The target was the GSK3-beta interaction protein from Microplitis.

Target sequence: MIHEEKVLDENEWKIEAQAIINDVKNHVLEINISHKLPSTNNKIYLNLTTLEGFKYTIEVSSAGFSIIADQHDTITNTRTQVFETPYGLLDSISEKYRESFGNDLIDKLNNLSDS

Starting minibinder sequence: NLSLPELLDLLFFIYIFLALLLGGELPSRRGRYRHPSVKEVREMNKNVSDEQIAEKYNMSLEEVKELREKMKKAINQVEEMEKRAEEEEEEEEQ

The two are predicted to dock like this:
Amino acid sequence: MIHEEKVLDENEWKIEAQAIINDVKNHVLEINISHKLPSTNNKIYLNLTTLEGFKYTIEVSSAGFSIIADQHDTITNTRTQVFETPYGLLDSISEKYRESFGNDLIDKLNNLSDS
Amino acid sequence: NLSLPELLDLLFFIYIFLALLLGGELPSRRGRYRHPSVKEVREMNKNVSDEQIAEKYNMSLEEVKELREKMKKAINQVEEMEKRAEEEEEEEEQ
């Protein structure tokens, strides 16, 4: 058996999902765990509304992050490529995310210089 | 002044910023993505041009150069504080 990353259970997926939400919530209009799409030991679903107002369902699993619908609480047969991180996914689909993240970093760096 | 944990958080955000400009290979979502090394961030910074930043964020080249100097300052502060912490740990072992 090769050494592998820990396999998450349902509760651990919820904890990881909340950490993801906290990391990006200031750069989107809405991101939360779907209450209509059940989490499992293998995956959890997030509802995303970008700053542009676009709505998505995101599947989060050991494979990564993918968009599986262009609306909340929805599973379709169509999905994007799998992104390794939520930052890469958001950077790909949301110009206002890119602006918000970049501006936030600039502000933090300016505050460092001013002190 | 920022504490070491605050500087490490800032280094992480610099790392994300640079990685996204270079095409987005970021650490795993499994909780180990928070602390890139200073060496890693410096190498990424060398591989991002001022023009890439200017175009992506609609900044003048003058604004980008100012940003790059502040990023370099932050990276250097992380390195200094990490070296000081290592020296203190080694001294206590003796």
């Amino acid at each position: 058996m090769i050494h592998e990353e820990k396999v998450l259970d349902e509760n651990e997926w919820k904890i990881e999902a909340q950490a993801i939400i906290n990391d990006v919530k200031n750069h989107v209009l809405e991101i939360n765990i779907s209450h209509k799409l059940p989490s499992t030991n293998n995956k959890i679903y997030l509802n995303l509304t970008t700053l542009e107002g676009f709505k998505y369902t995101i599947e989060v699993s050991s494979a990564g992050f993918s968009i599986i619908a262009d609306q909340h609480d929805t599973i379709t047969n169509t999905r994007t490529q799998v992104f390794e991180t939520p930052y890469g996914l958001l950077d790909s689909i949301s110009e206002k995310y890119r602006e918000s993240f970049g501006n936030d970093l600039i502000d933090k760096l300016n505050n460092l210089s001013d002190s | 002044n920022l504490s070491l944990p605050e500087l490490l958080d800032l280094l992480f955000f610099i790392y994300i910023f640079l990685a996204l400009l270079l095409g987005g290979e970021l650490p795993s979502r499994r909780g180990r993505y928070r602390h890139p090394s200073v060496k890693e961030v410096r190498e990424m910074n060398k591989n991002v041009s001022d023009e890439q930043i200017a175009e992506k964020y609609n900044m003048s080249l003058e604004e980008v150069k100012e940003l790059r100097e502040k990023m370099k300052k932050a990276i250097n502060q992380v390195e200094e504080m990490e070296k000081r912490a290592e020296e203190e740990e080694e001294e206590e072992e003796q």

All structures and effects described here are computed predictions and may not reflect real binding.

## Mutant 1

Relative to the starting design, the first baseline, F13E with L20A seemed to leave predicted complex formation unaffected. In the binder's helix 1, E13 still lay against target F101 and added a salt bridge to target K108, while the shorter A20 nearly lost contact with target D91. A gain and a loss may have cancelled, and the baseline stayed.

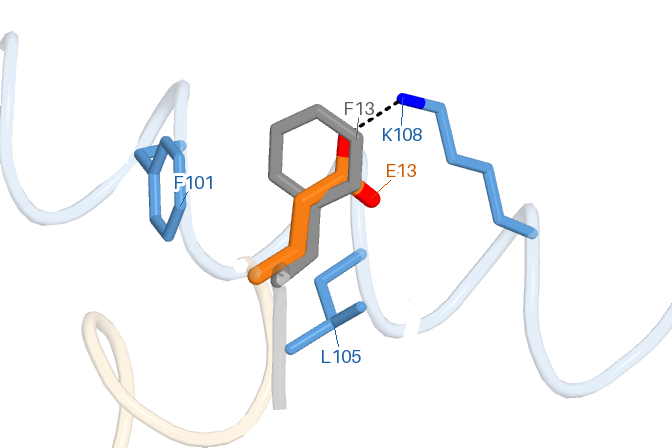
F13E beside target F101, L105 and K108, with the old side chain gray, the new one orange and target residues blue. Each close-up shows one of several predicted models, with close polar atoms joined by dashes; the text counts only contacts that most of the models share.

## Mutant 2

With F12M, F17L and K56F, the binder was predicted to perform like the baseline, which was kept. M12 only grazed target Y87, whereas L17 still met target L105. In helix 3, F56 stayed against target R98 but lacked the charge for lysine's salt bridge to target D91. New contacts elsewhere, including binder L67 with target L109, may have compensated.

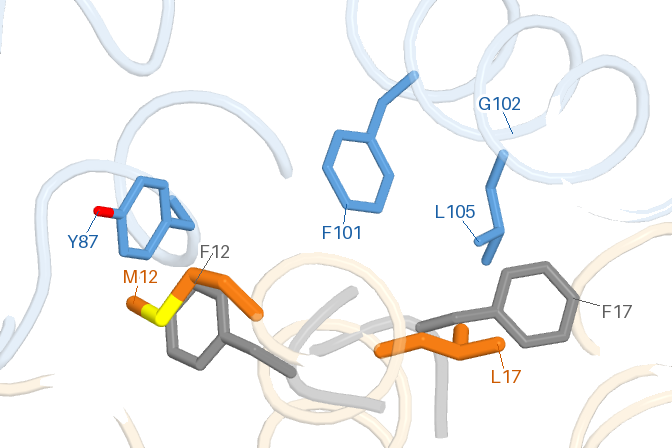
F17L and F12M with target Y87, F101, G102 and L105.

## Mutant 3

Per the model, K70S and Q77R probably left recognition of the target intact, and neither was adopted. In helix 4, S70 retained target L109 but gave up S113 and the hydrogen bond to N110, while the long R77 reached target L112. That hydrogen bond therefore appeared dispensable here.

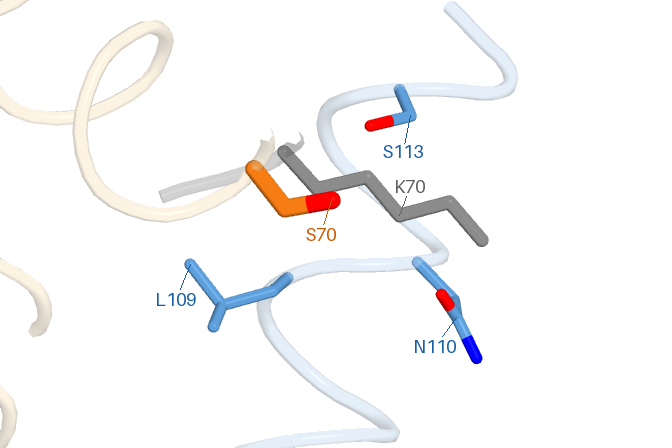
K70S with target L109, N110 and S113.

## Mutant 4

Checked in silico, F12Y, I16L and K70Q looked like a downgrade and were dropped. Y12 largely lost the packing that phenylalanine had made with target Y87, and binder L26 lost that ring too. L16 kept target Y87 and F101, and Q70 still hydrogen-bonded to target N110. Poorer coverage of Y87 was a plausible cause.

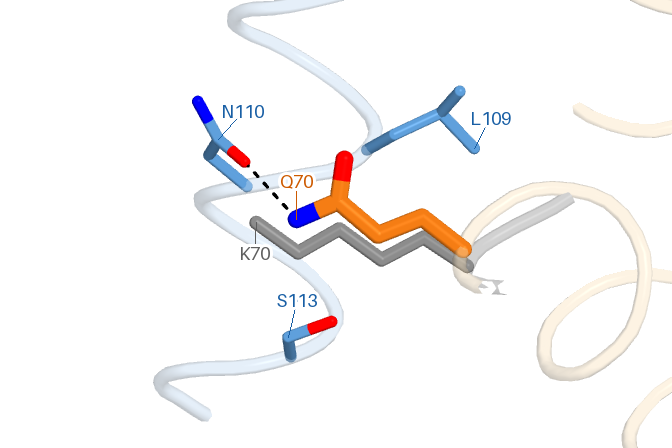
K70Q with target L109, N110 and S113.

## Mutant 5

The I14R, Y57L mutant showed greatly reduced predicted binding and was discarded. Binder I14 had sat at the edge of target L105 and L109, and binder Y57 against target G102. The mutant could not be placed reliably on the target, so its contacts were unknown. A charge beside two leucines, or the loss of a ring over glycine, could have been costly.

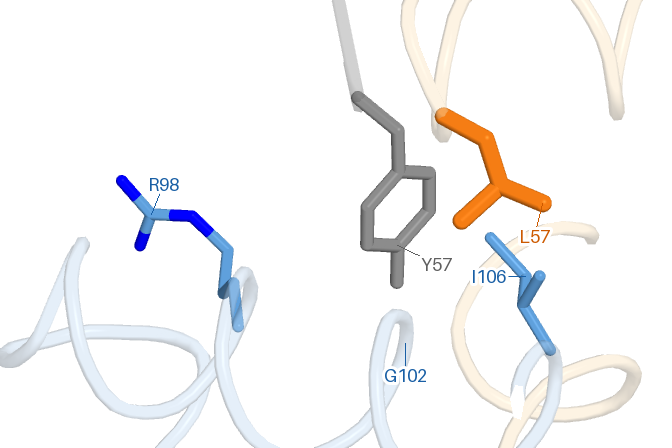
Y57L with target R98, G102 and I106.

## Mutant 6

Relative to the baseline, I14W, I16W, L26K and R29L seemed to strongly disfavor modelled complex formation, and none was kept. The binder shifted: W14 reached target L105, but W16 left target Y87 and F101 for T85. In the binder's loop, K26 lost target T85 and Y87, and L29 only brushed target A63. The tryptophans may have been too bulky for the original fit.

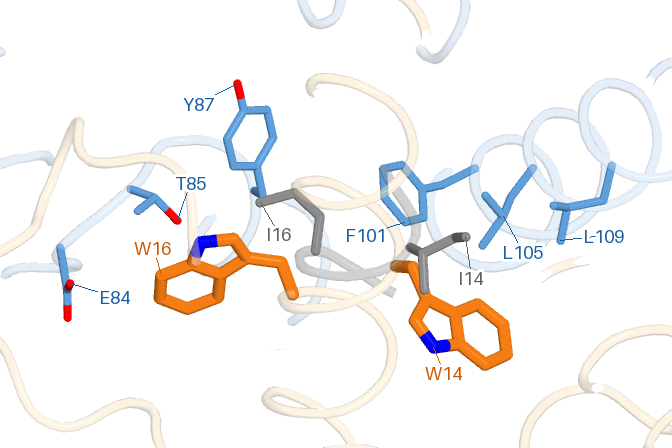
I16W and I14W with target T85, Y87, F101 and L105.

## Mutant 7

With F13E, I16V and K56H, the binder was predicted to outperform the baseline, and it became the new one. E13 traded target F101 for a salt bridge to K108, despite lying near the target's like-charged D104. The smaller V16 kept target Y87 and F101. H56 replaced the salt bridge to target D91 with a hydrogen bond and packing, and added a backbone hydrogen bond with target R98.

Histidine can both pack and hydrogen-bond, which may have suited this polar patch, although no mutation was tested alone.

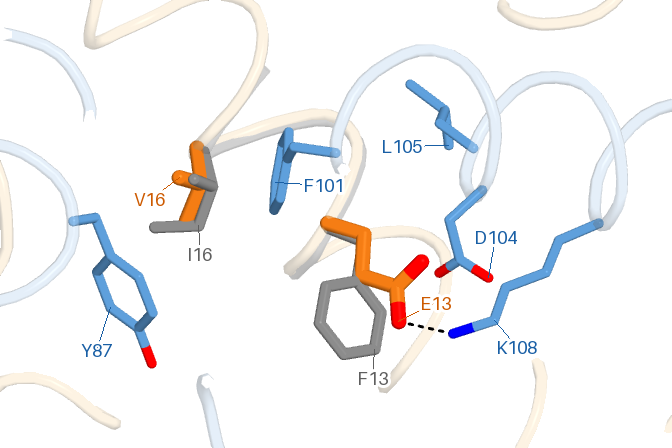
F13E and I16V with target Y87, F101, D104 and K108.

## Mutant 8

Per the model, L2M and M59L probably left recognition intact, so the baseline stood. Both binder loop positions kept their partners, M2 on target L112 and L59 on target I106. Leucine and methionine are hydrophobic and similar in size, which likely made them interchangeable here.

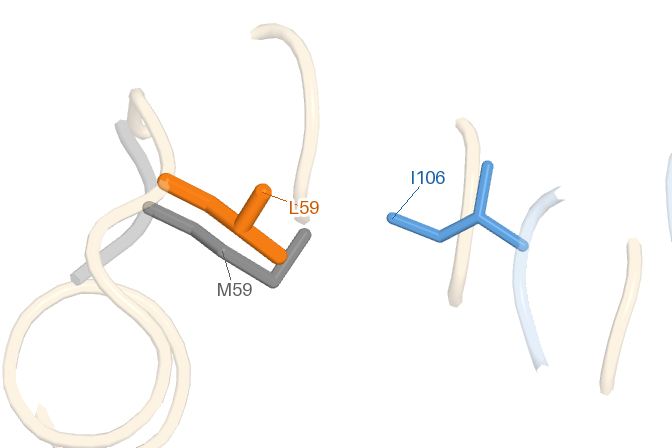
M59L with target I106.

## Mutant 9

In silico, N1S, E13M, R30I and M71A looked like a wash and were not retained. M13 exchanged the salt bridge for packing along target F101, D104, L105 and K108, and I30 found target F65. S1 had no stable partner, and A71 remained peripheral to target L109. Binder position 13 seemed to accept either charge pairing or nonpolar contact.

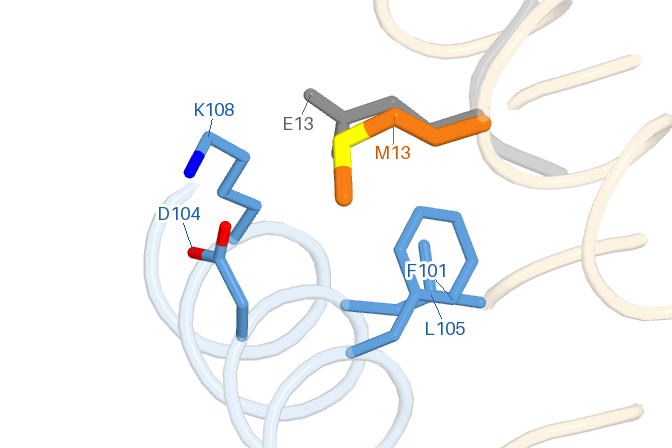
E13M with target F101, D104, L105 and K108.

## Mutant 10

The V16F, R29I, R32K, A74W mutant showed much weaker predicted binding and was set aside. F16 still met target Y87 and F101, I29 gained target W13 and F65, and W74 settled on target L109 and L112. K32 lost only a marginal contact with target T85. These contacts did not explain the drop, though crowding at binder position 16 would fit the earlier tryptophan result.

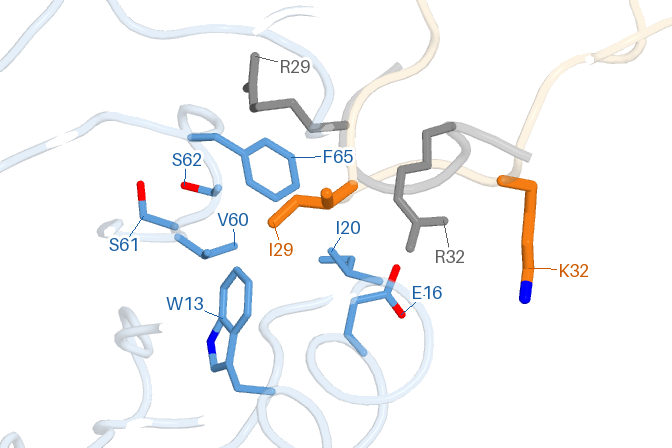
R29I and R32K with target W13, E16 and F65.

## Mutant 11

Relative to the baseline, L21A and L26P seemed to favor modelled complex formation, and both were carried forward. Binder position 21 made no lasting target contact before or after. P26 kept target T85 and added Y87, while its neighbour E25 gained packing with target E84 and a hydrogen bond to T85. Proline restricts the backbone and may have held this binder loop in a helpful shape.

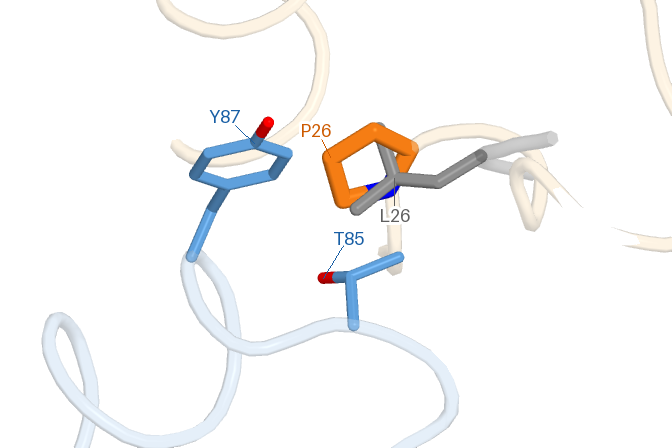
L26P with target T85 and Y87.

## Mutant 12

With F12W, I14F, F17V and E25V, the binder was predicted to fall far short of the baseline, which remained. W12 kept target Y87 and F14 reached target L105. However, where F17 had spanned target F101, G102 and L105, V17 touched only F101. V25 could not make glutamate's hydrogen bonds to target T85 and the E84 backbone. Either loss could have mattered, as could the added bulk on helix 1.

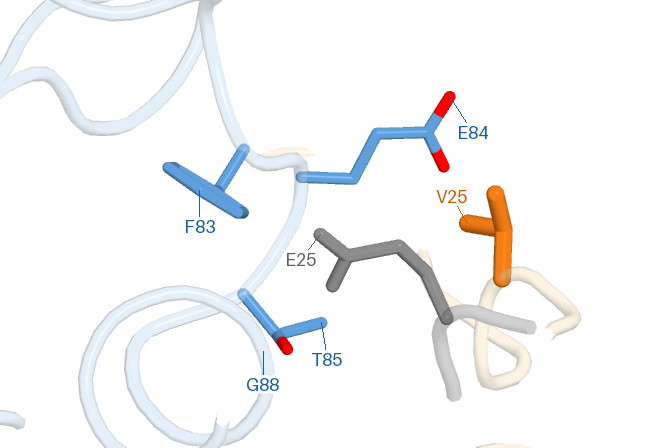
E25V with target F83, E84, T85 and G88.

## Mutant 13

Per the model, L20K and E25Q probably impaired recognition severely, and both were rejected. K20 gained a salt bridge to target D91 and a hydrogen bond to target Y97, but lost Y87. Q25 lost the hydrogen bonds to target E84 and T85. The new polar contacts apparently did not repay these losses, perhaps because stripping water from lysine is costly.

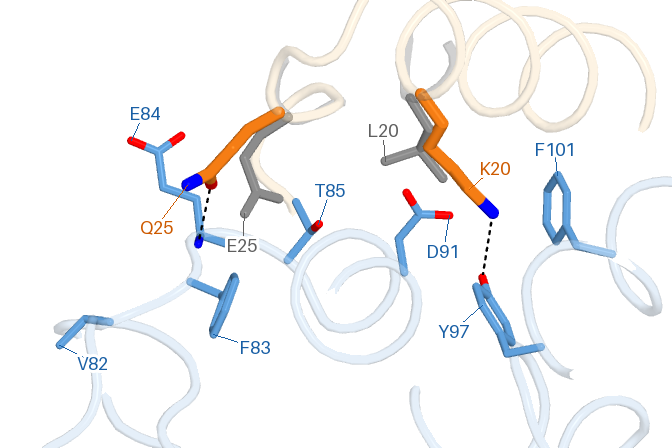
L20K and E25Q with target E84, T85, D91 and Y97.

## Mutant 14

Checked in silico, F17Y, R29K, K70A and Q77E looked about even with the baseline, which was retained. Y17 covered target F101, G102 and L105 as phenylalanine had, and E77 stayed on target L112. K29 lost a salt bridge to target D23, and A70 exchanged the hydrogen bond to target N110 for contact with L109. Neither polar link seemed essential.

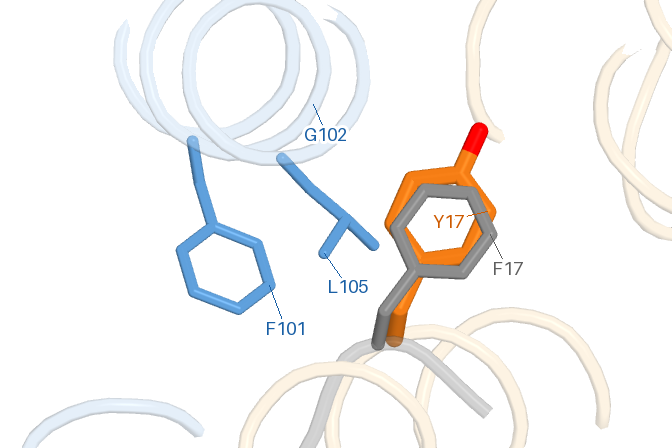
F17Y with target F101, G102 and L105.

## Mutant 15

The L20I, P26M, Y57F, K73A mutant showed reduced predicted binding and was not adopted. I20 kept target D91 but lost Y87. M26 preserved contact with target T85 and Y87, yet binder E25 lost its hydrogen bond to T85, possibly because the loop loosened without proline. F57 remained on target R98, and position 73 stayed off the interface.

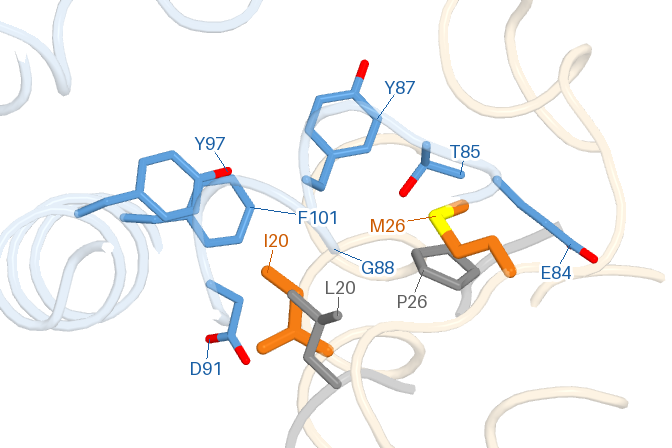
L20I and P26M with target T85, Y87 and D91.

## Mutant 16

Relative to the baseline, P5R, L20A, G31S and V64A seemed to favor predicted complex formation, and together they made the new baseline. A20 withdrew from target Y87 and only grazed D91, while binder H56 regained its backbone hydrogen bond with target R98. The other mutated positions had no stable target contact. A small residue at 20 may have let H56 settle, but L20A had brought no net gain in mutant 1, so the cause remained uncertain.

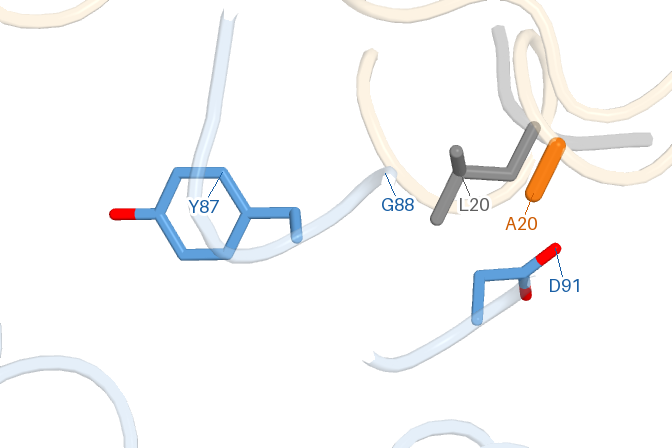
L20A with target Y87, G88 and D91.

## Mutant 17

With R30S, L67V and E80K, the binder was predicted to underperform the baseline, and the mutations were dropped. In helix 4, V67 still met target I106 and K80 had no target partner, while S30 in the loop skimmed target E16. Contacts were even gained elsewhere, so they gave no clear explanation, although valine may have fitted less snugly than leucine.

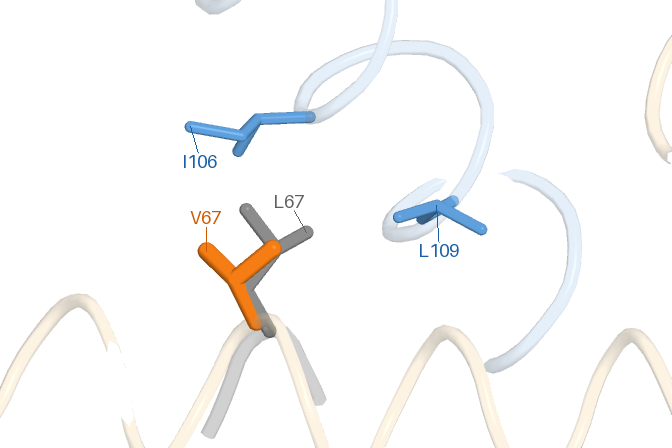
L67V with target I106 and L109.

## Mutant 18

Per the model, A20W, P27I, Y57F and N58Q probably impaired recognition greatly, so the baseline held. W20 spread over target D91, Y97, R98 and F101, and I27 met target E84. Meanwhile binder F17 lost target F101 and G102, H56 lost its backbone hydrogen bond with target R98, and F57 scarcely reached that arginine. Q58 had no stable partner. Tryptophan may have won its contacts by displacing its neighbours.

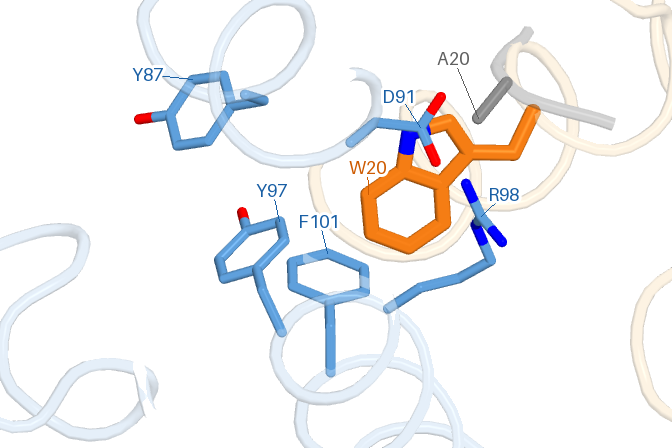
A20W with target D91, Y97, R98 and F101.

## Mutant 19

In silico, R32W with H56Q looked like a large downgrade and was not kept. Binder position 32 had no lasting target contact with either side chain. Q56 preserved the interactions with target R98 but lost both the packing and the hydrogen bond with target D91. That loss may have mattered in this baseline, but F56 had done without D91 in mutant 2, and an indirect effect of W32 remained possible.

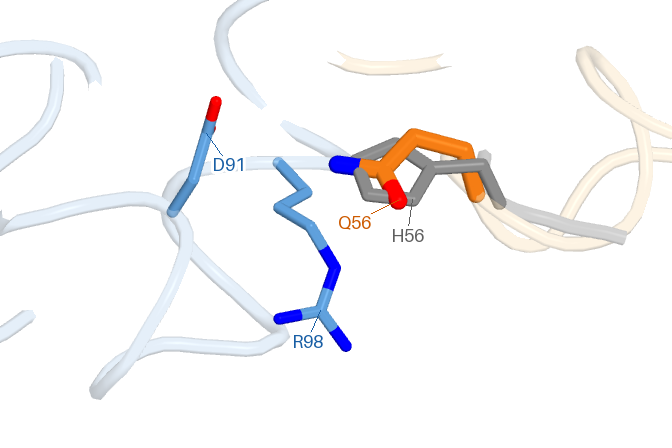
H56Q with target D91 and R98.

## The resulting design

The best design was mutant 16, predicted to be far better than the start. It carried P5R, F13E, I16V, L20A, L21A, L26P, G31S, K56H and V64A.

Final sequence: NLSLRELLDLLFEIYVFLAAALGGEPPSRRSRYRHPSVKEVREMNKNVSDEQIAEHYNMSLEEAKELREKMKKAINQVEEMEKRAEEEEEEEEQ

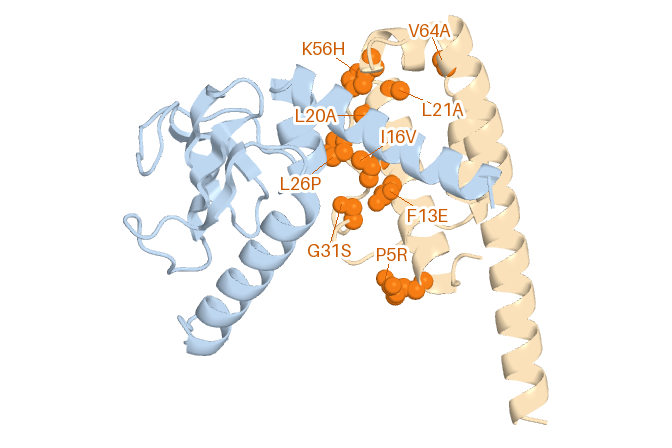
The whole final complex, with the target pale blue, the binder pale orange and side chains that differ from the start as orange spheres.

## What the predictions favored

The predictions favored hydrophobic coverage of the target's helical surface. On binder helix 1, F12 and a compact V16 met target Y87, V16 and F17 shared target F101, and L10 met target L109. Position 17, which also covered target G102 and L105, appeared to need a large side chain, with leucine and tyrosine tolerated. Binder L67 lay on target I106, and binder L2 and Q77 on target L112.

Among the polar contacts, the favored design placed histidine at binder position 56 against target D91 and R98, with Y57 alongside. Glutamate at 13 paired with target K108 and lysine at 70 with target N110, though both positions tolerated alternatives. Proline at 26 and glutamate at 25 seemed to suit the loop facing target E84 and T85, although neither was among the final design's main contacts.

Since mutations always came in groups, the warnings are inferences. The predictions argued against aromatic bulk at binder position 16, large or charged replacements at 14 and 20, valine at 17, and replacing E25 or Y57. They generally favored modest side chains that preserved their neighbours' contacts over bulky ones that added contacts of their own.